# Reading a minibinder's interface with a cupin

The target was a cupin from Actinomycetes: MDANSLTTLARTLLEQAHEVSSGRAAHNLHGGRGRRLQQTVIALVRGEKLKEHENPGEATLQVIEGRVELAAGEDFVTLSAGEHAVIPQQRHSLHAQEDSVVLLSLVNNH

The starting design was an 81-residue minibinder: QEERKRYALEQLEELLQEAEEFPNDPNVAYTFRLGLEVFPFDELAPEEELEAVIRKFPGLAEKRVRYYYEVKREYEERRRQ

Co-folded model of the target and the binder:
Amino acid sequence: MDANSLTTLARTLLEQAHEVSSGRAAHNLHGGRGRRLQQTVIALVRGEKLKEHENPGEATLQVIEGRVELAAGEDFVTLSAGEHAVIPQQRHSLHAQEDSVVLLSLVNNH
Amino acid sequence: QEERKRYALEQLEELLQEAEEFPNDPNVAYTFRLGLEVFPFDELAPEEELEAVIRKFPGLAEKRVRYYYEVKREYEERRRQ
């Protein structure tokens, strides 16, 4: 049984995100072949956006560090560290309003 | 660093393998597009090593990866103007 420090990982990923021109870095905490639950930690440098993607199923977003805007259609919500939202089953995007780290959890039905 | 490159290549291979195995699954399509966007593979590994991984999955997965990077390259060129 292994444990991960999300705060240590967040710091490392933000350092990595600043080292690349795309301004992002990610680490897969849990998932892969044969597992339904998928969990990825994503770092975004301030101002970076994840483009619009359609969520076909169950997904949640937790903010570990920073502040992000989650947008879907005309709706949006701003989330700071310690906050959580269910990602709607529609097209959505994510915008880092400061250097941010988020945990994305989703269910793969395979 | 070498460890970051190795991890990136492993993640790319897993994304491509899942996309090849489940080409019509919308959950797999979602994670595939997200993975390409959040893992900066093209900044972490040389083109030759990325190409070697991509060629293991000839078909729809290969077409999707190549299309993603074509669009990204065009976007980056417009930003320089």

The site lay across the target's strands and neighbouring loops. From the binder's second helix, Tyr30 nestled among target His53 to Pro56, His92 and Leu106, while Glu37 paired with target Arg24. The following loop placed binder Phe39 on target Ala26 and His27, and binder Glu43 beside target Val20 to Ser22. The first helix reached target Asn28, Arg33 and Asn108.

All structures and binding effects here came from computation, not experiment. Each mutant was built on the best design so far, called the template, and mutations always refer to the binder.

## The first helix and the Glu43 loop

E14Y left the modelled interface about the same. Binder Glu14 had only grazed target Gly32, whereas tyrosine rested on it and hydrogen-bonded to target Gln38. Binder Glu37 lost its packing against target Lys51, and the starting design remained the template.

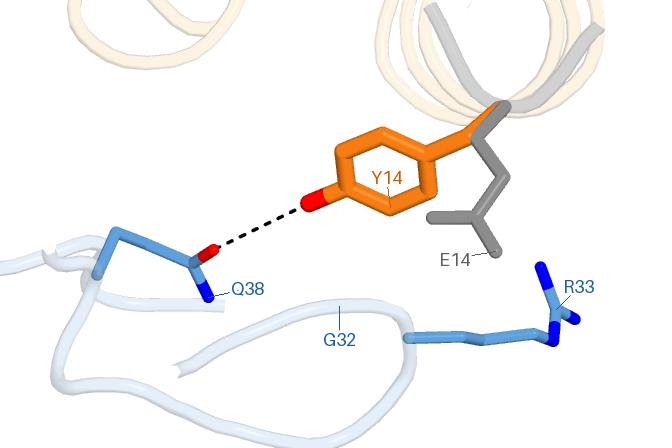
E14Y near target Gly32, Arg33 and Gln38, with the old side chain gray, the new one orange and target residues blue. Only one of the repeated predictions is pictured each time, with dashes for its possible hydrogen bonds; the discussion ignores those that don't recur across predictions.

Q1S+E18R+R33H was predicted to stabilize the complex and became the template. Binder Arg18 traded glutamate's hydrogen bond to target Asn108 for bonds to the backbone of Gly32, Arg35 and His110, a natural role for a long hydrogen-bond donor. Binder position 1 still made no steady contact, and His33 sat more loosely on target His53 than arginine had. Elsewhere, binder Gln11 and Thr31 gained hydrogen bonds to target Asn28 and Asn108, respectively. No mutation's share was isolated.

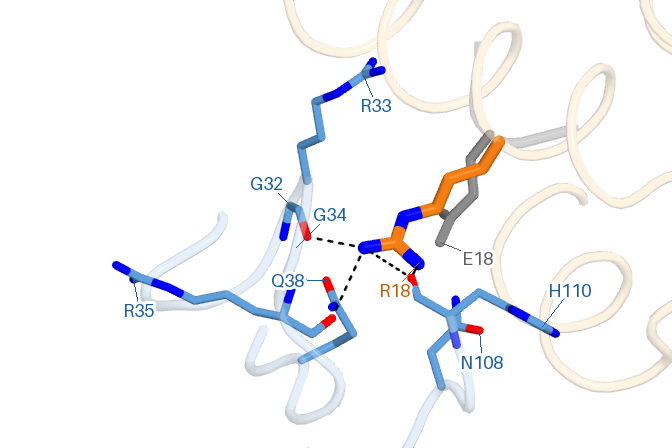
E18R beside target Gly32 to Arg35, Asn108 and His110.

With Q17E+R18Q+E43T, the modelled interface deteriorated. Binder Glu17 gained a salt bridge to target Arg33, but Gln18 lost arginine's backbone bonds, and Thr43 kept only the packing on target Val20, giving up hydrogen bonds to Ser21 and Ser22. The shorter side chains may have lacked the reach.

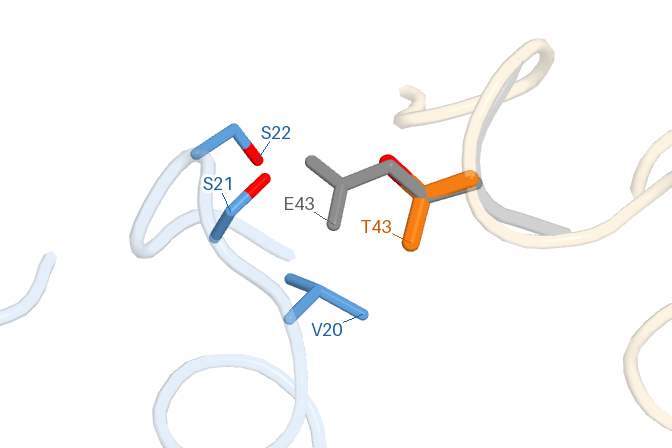
E43T beside target Val20, Ser21 and Ser22.

L44E made little difference to predicted stability and was not kept. Both leucine and glutamate merely brushed target Val20, suggesting a peripheral position.

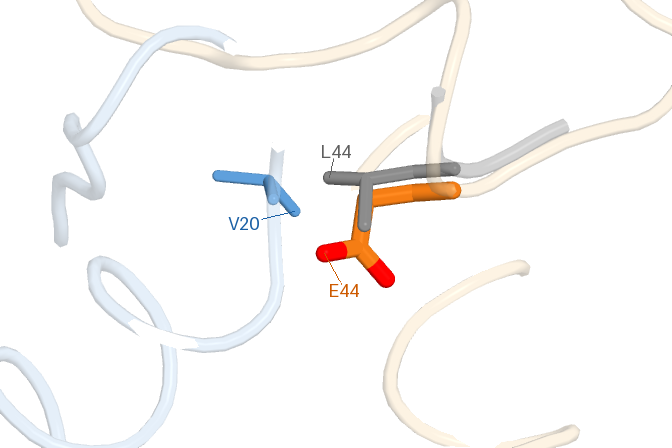
L44E next to target Val20.

Q11R+R18K+N27L left the modelled interface roughly level, so the template stayed. Binder Arg11 lay against target Asn28 without glutamine's hydrogen bond. Binder Lys18 retained the backbone bond to target His110, though not those to Gly32 and Arg35, and binder Leu27 touched target Pro56 and Asn108 as asparagine had.

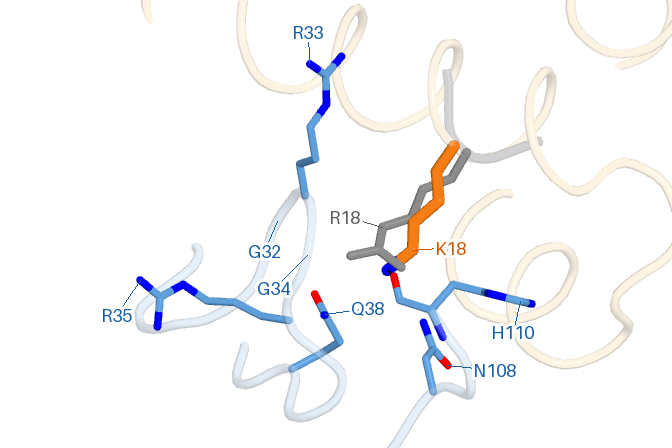
R18K near target Gly32 to Arg35, Asn108 and His110.

E14Y+R18A+E43D was predicted to destabilize the complex. Binder Tyr14 leaned on target Gly32 and Arg33, but Ala18 had no steady contact to replace arginine's bonds. Binder Asp43 held target Ser21 and let go of Ser22. The lost hydrogen bonds plausibly outweighed the new packing.

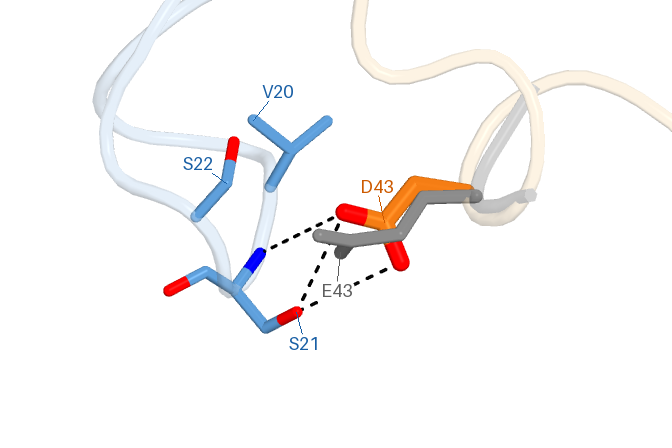
E43D alongside target Val20, Ser21 and Ser22.

E14Y alone improved the modelled interface and was carried forward. The ring settled on target Gly32, replacing glutamate's hydrogen bond to the Arg33 backbone. Glycine leaves the backbone exposed for a flat ring to cover. Yet the same mutation had been neutral in the starting design, so its value apparently depended on context, perhaps on binder Arg18 a helical turn away.

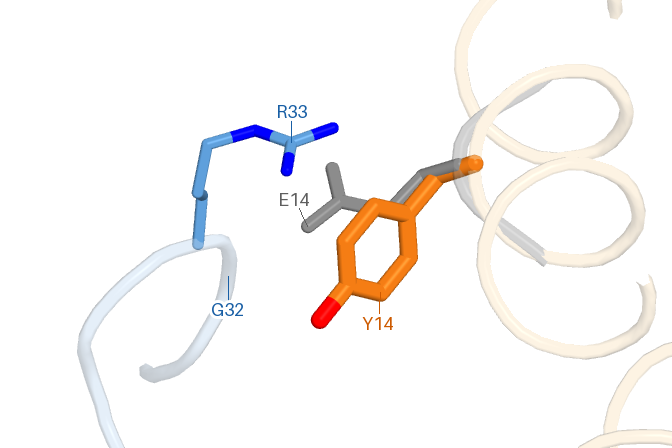
E14Y beside target Gly32 and Arg33.

## Polar contacts across the site

The modelled interface deteriorated with Q11R+Q17E+E43D. Binder Glu17 formed a salt bridge with target Arg33, while Arg11 gave up the hydrogen bond to target Asn28. Binder Asp43 still bonded to target Ser21 but lost Ser22 and the loop's backbone. Either loss could have contributed.

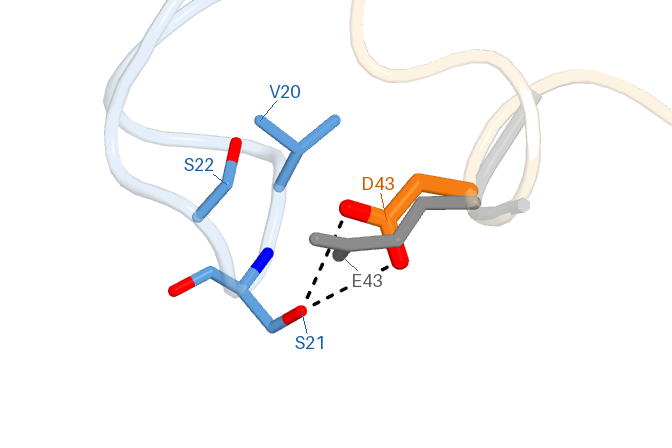
E43D at the target's Val20 to Ser22 loop.

R18K+E37L+E43S was predicted to destabilize the complex severely. The binder could not be placed reliably, so its new contacts were unknown. In the template, Glu37 had formed a salt bridge with target Arg24 and hydrogen bonds with His53 and the Lys51 backbone, none of which a leucine side chain can make. Binder positions 18 and 43 had also supplied hydrogen bonds, so E37L could not be singled out.

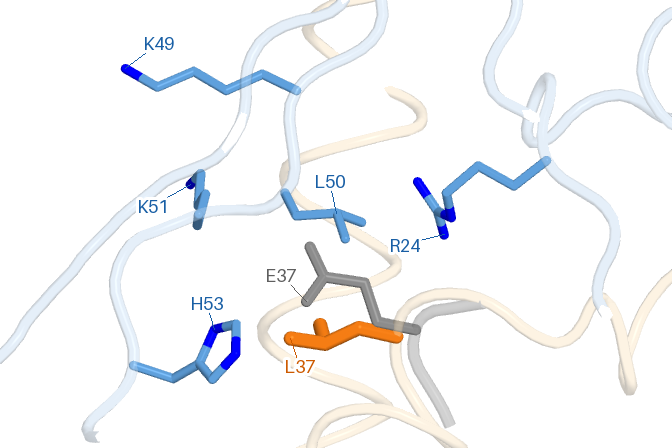
E37L among target Arg24, Leu50, Lys51 and His53.

Q11R by itself made the modelled interface deteriorate. Packing again replaced the hydrogen bond to target Asn28, suggesting that glutamine's amide was the better partner. The earlier neutral mutant containing Q11R showed that this cost was not evident in every background.

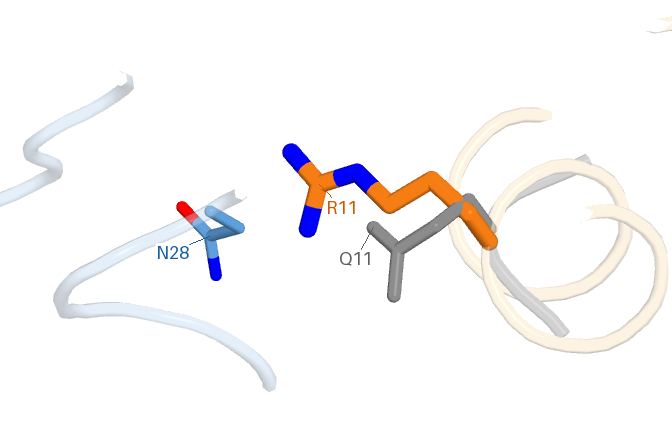
Q11R next to target Asn28.

Predicted stability hardly moved with Q17E, and the template stood. A glancing contact with target Arg33 became a salt bridge, but charge pairs open to water often add little, which may have been the case here.

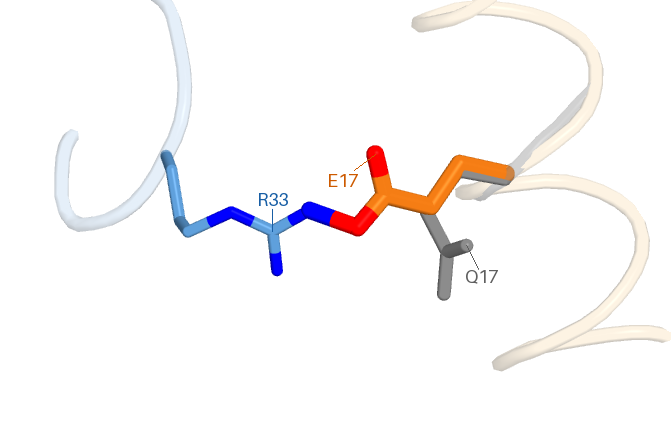
Q17E next to target Arg33.

## Around the target's C-terminal end

F22Y left the modelled interface essentially unchanged and was not adopted. Either ring rested against target His110, and the added hydroxyl found no partner on the target.

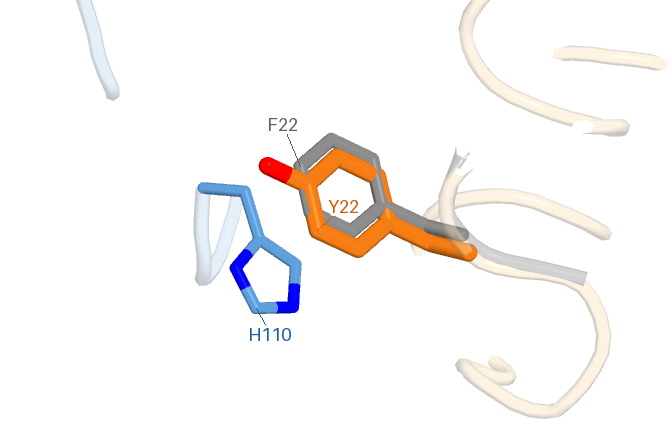
F22Y beside target His110.

With F22S+T31Y+E43Y, the modelled interface deteriorated sharply. Binder Ser22 scarcely reached target His110, which binder Asp25 also released. Binder Tyr43 lay on target Glu19 and Val20 without glutamate's hydrogen bonds to the serines. Binder Tyr31 added contacts with target Gln38 and Thr40, but these apparently could not offset losses at both ends of the site.

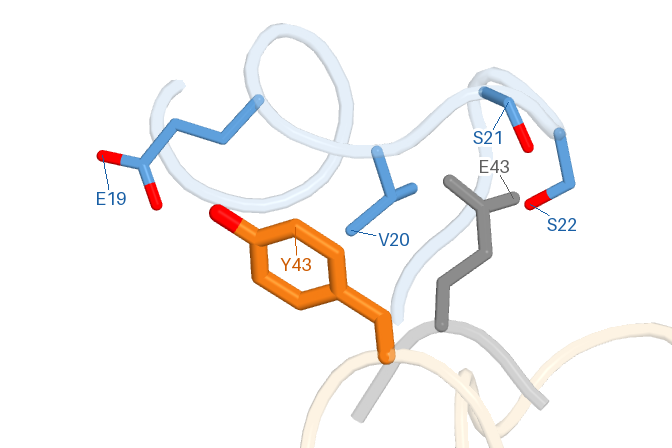
E43Y near target Glu19, Val20, Ser21 and Ser22.

R18L was predicted to destabilize the complex. Arginine had bonded to the backbone of target His110, whereas leucine only skimmed target Asn108, and binder Thr31 slipped off target Leu106. A long, positively charged donor seemed to suit this position, consistent with the poorer glutamine and alanine mutants and with lysine being tolerated in one combination.

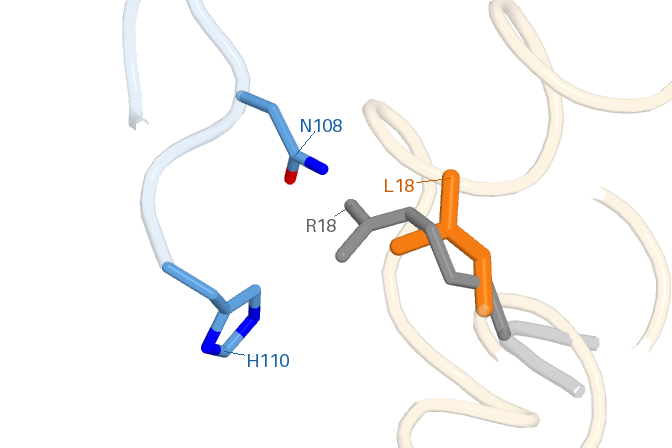
R18L near target Asn108 and His110.

## The target's serine loop and adjoining strand

Q17E+E43D+P46S had no appreciable effect on predicted stability, leaving the template in place. Binder Glu17 paired with target Arg33, and position 46 made no lasting contact before or after. Binder Asp43 kept hydrogen bonds to target Ser21 and Ser22, suggesting that a shorter carboxylate could do much of glutamate's work.

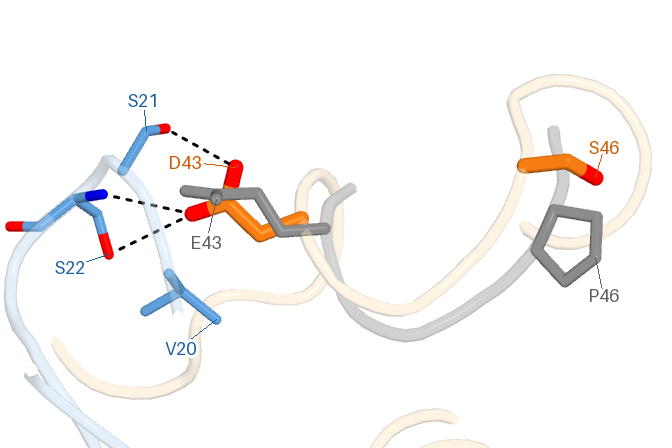
E43D and P46S with target Val20, Ser21 and Ser22.

For Q11R+A29S+A61S, the modelled interface deteriorated. Neither new serine engaged the target, nor had the alanines, while binder Arg11 lost the hydrogen bond to target Asn28, as with Q11R alone. Elsewhere, binder Glu74 gained a salt bridge to target Lys51, but binder Arg78 approached the like-charged target Arg24 and binder Leu34 left target Leu104.

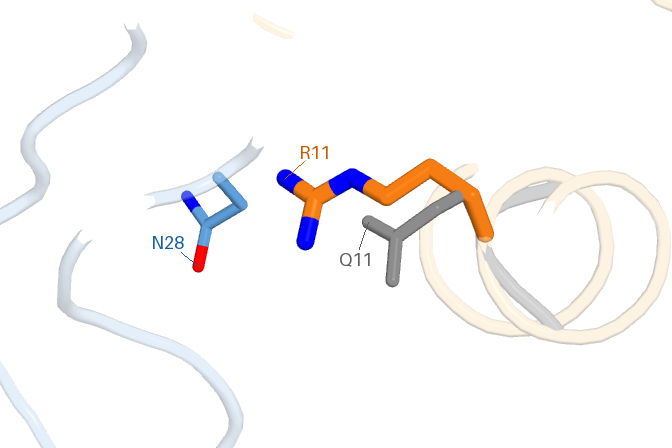
Q11R beside target Asn28.

A29S+E43D+Y75H kept the modelled interface about level and was not retained. Binder positions 29 and 75 stayed out of steady contact. Binder Asp43 kept target Val20 and a hydrogen bond to Ser21 but lost the bonds to Ser22 and the backbone. The contacts did not explain why this cost so little.

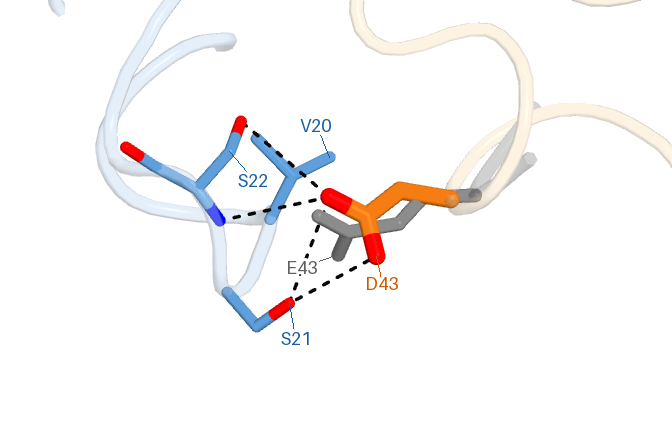
E43D near target Val20, Ser21 and Ser22.

F39I was predicted to destabilize the complex. Phenylalanine had spread across target Ala26, His27 and Asn28, whereas isoleucine hardly reached Ala26. Binder Glu37 also lost its salt bridge to target Arg24. The broad ring probably covered this strand in a way the smaller, branched side chain could not.

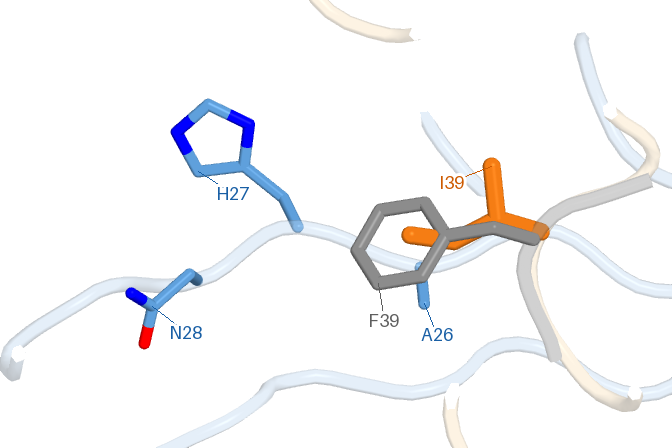
F39I beside target Ala26, His27 and Asn28.

## The whole interface

The best design carried Q1S+E14Y+E18R+R33H, and its confidently modelled interface was greatly improved over the start: SEERKRYALEQLEYLLQRAEEFPNDPNVAYTFHLGLEVFPFDELAPEEELEAVIRKFPGLAEKRVRYYYEVKREYEERRRQ

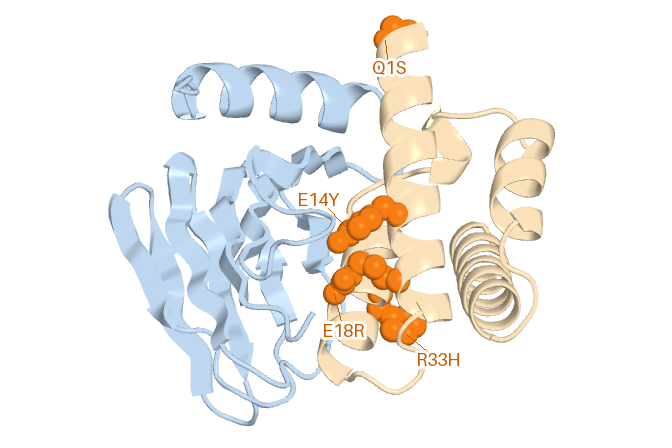
The final complex, with the target pale blue, the binder pale orange and side chains that differ from the start as orange spheres.

The predictions favored a binder that covered the target's strands with aromatic and aliphatic side chains. Binder Tyr30, Leu34 and Val38 supplied that packing but were never varied, while at position 39 a ring did better than isoleucine. Binder Glu37 matched target Arg24 and His53, although its contribution was never isolated.

Around that centre, the predictions favored glutamine at binder position 11 for target Asn28, arginine at 18 for the target backbone and, in that setting, tyrosine at 14 over target Gly32. They accepted either phenylalanine or tyrosine at 22 and leaned toward a carboxylate at 43 for the target's serines, with aspartate sometimes standing in for glutamate.

They argued against arginine at 11, leucine at 18, isoleucine at 39 and combinations that stripped several polar contacts at once. An extra salt bridge from position 17 brought no predicted gain.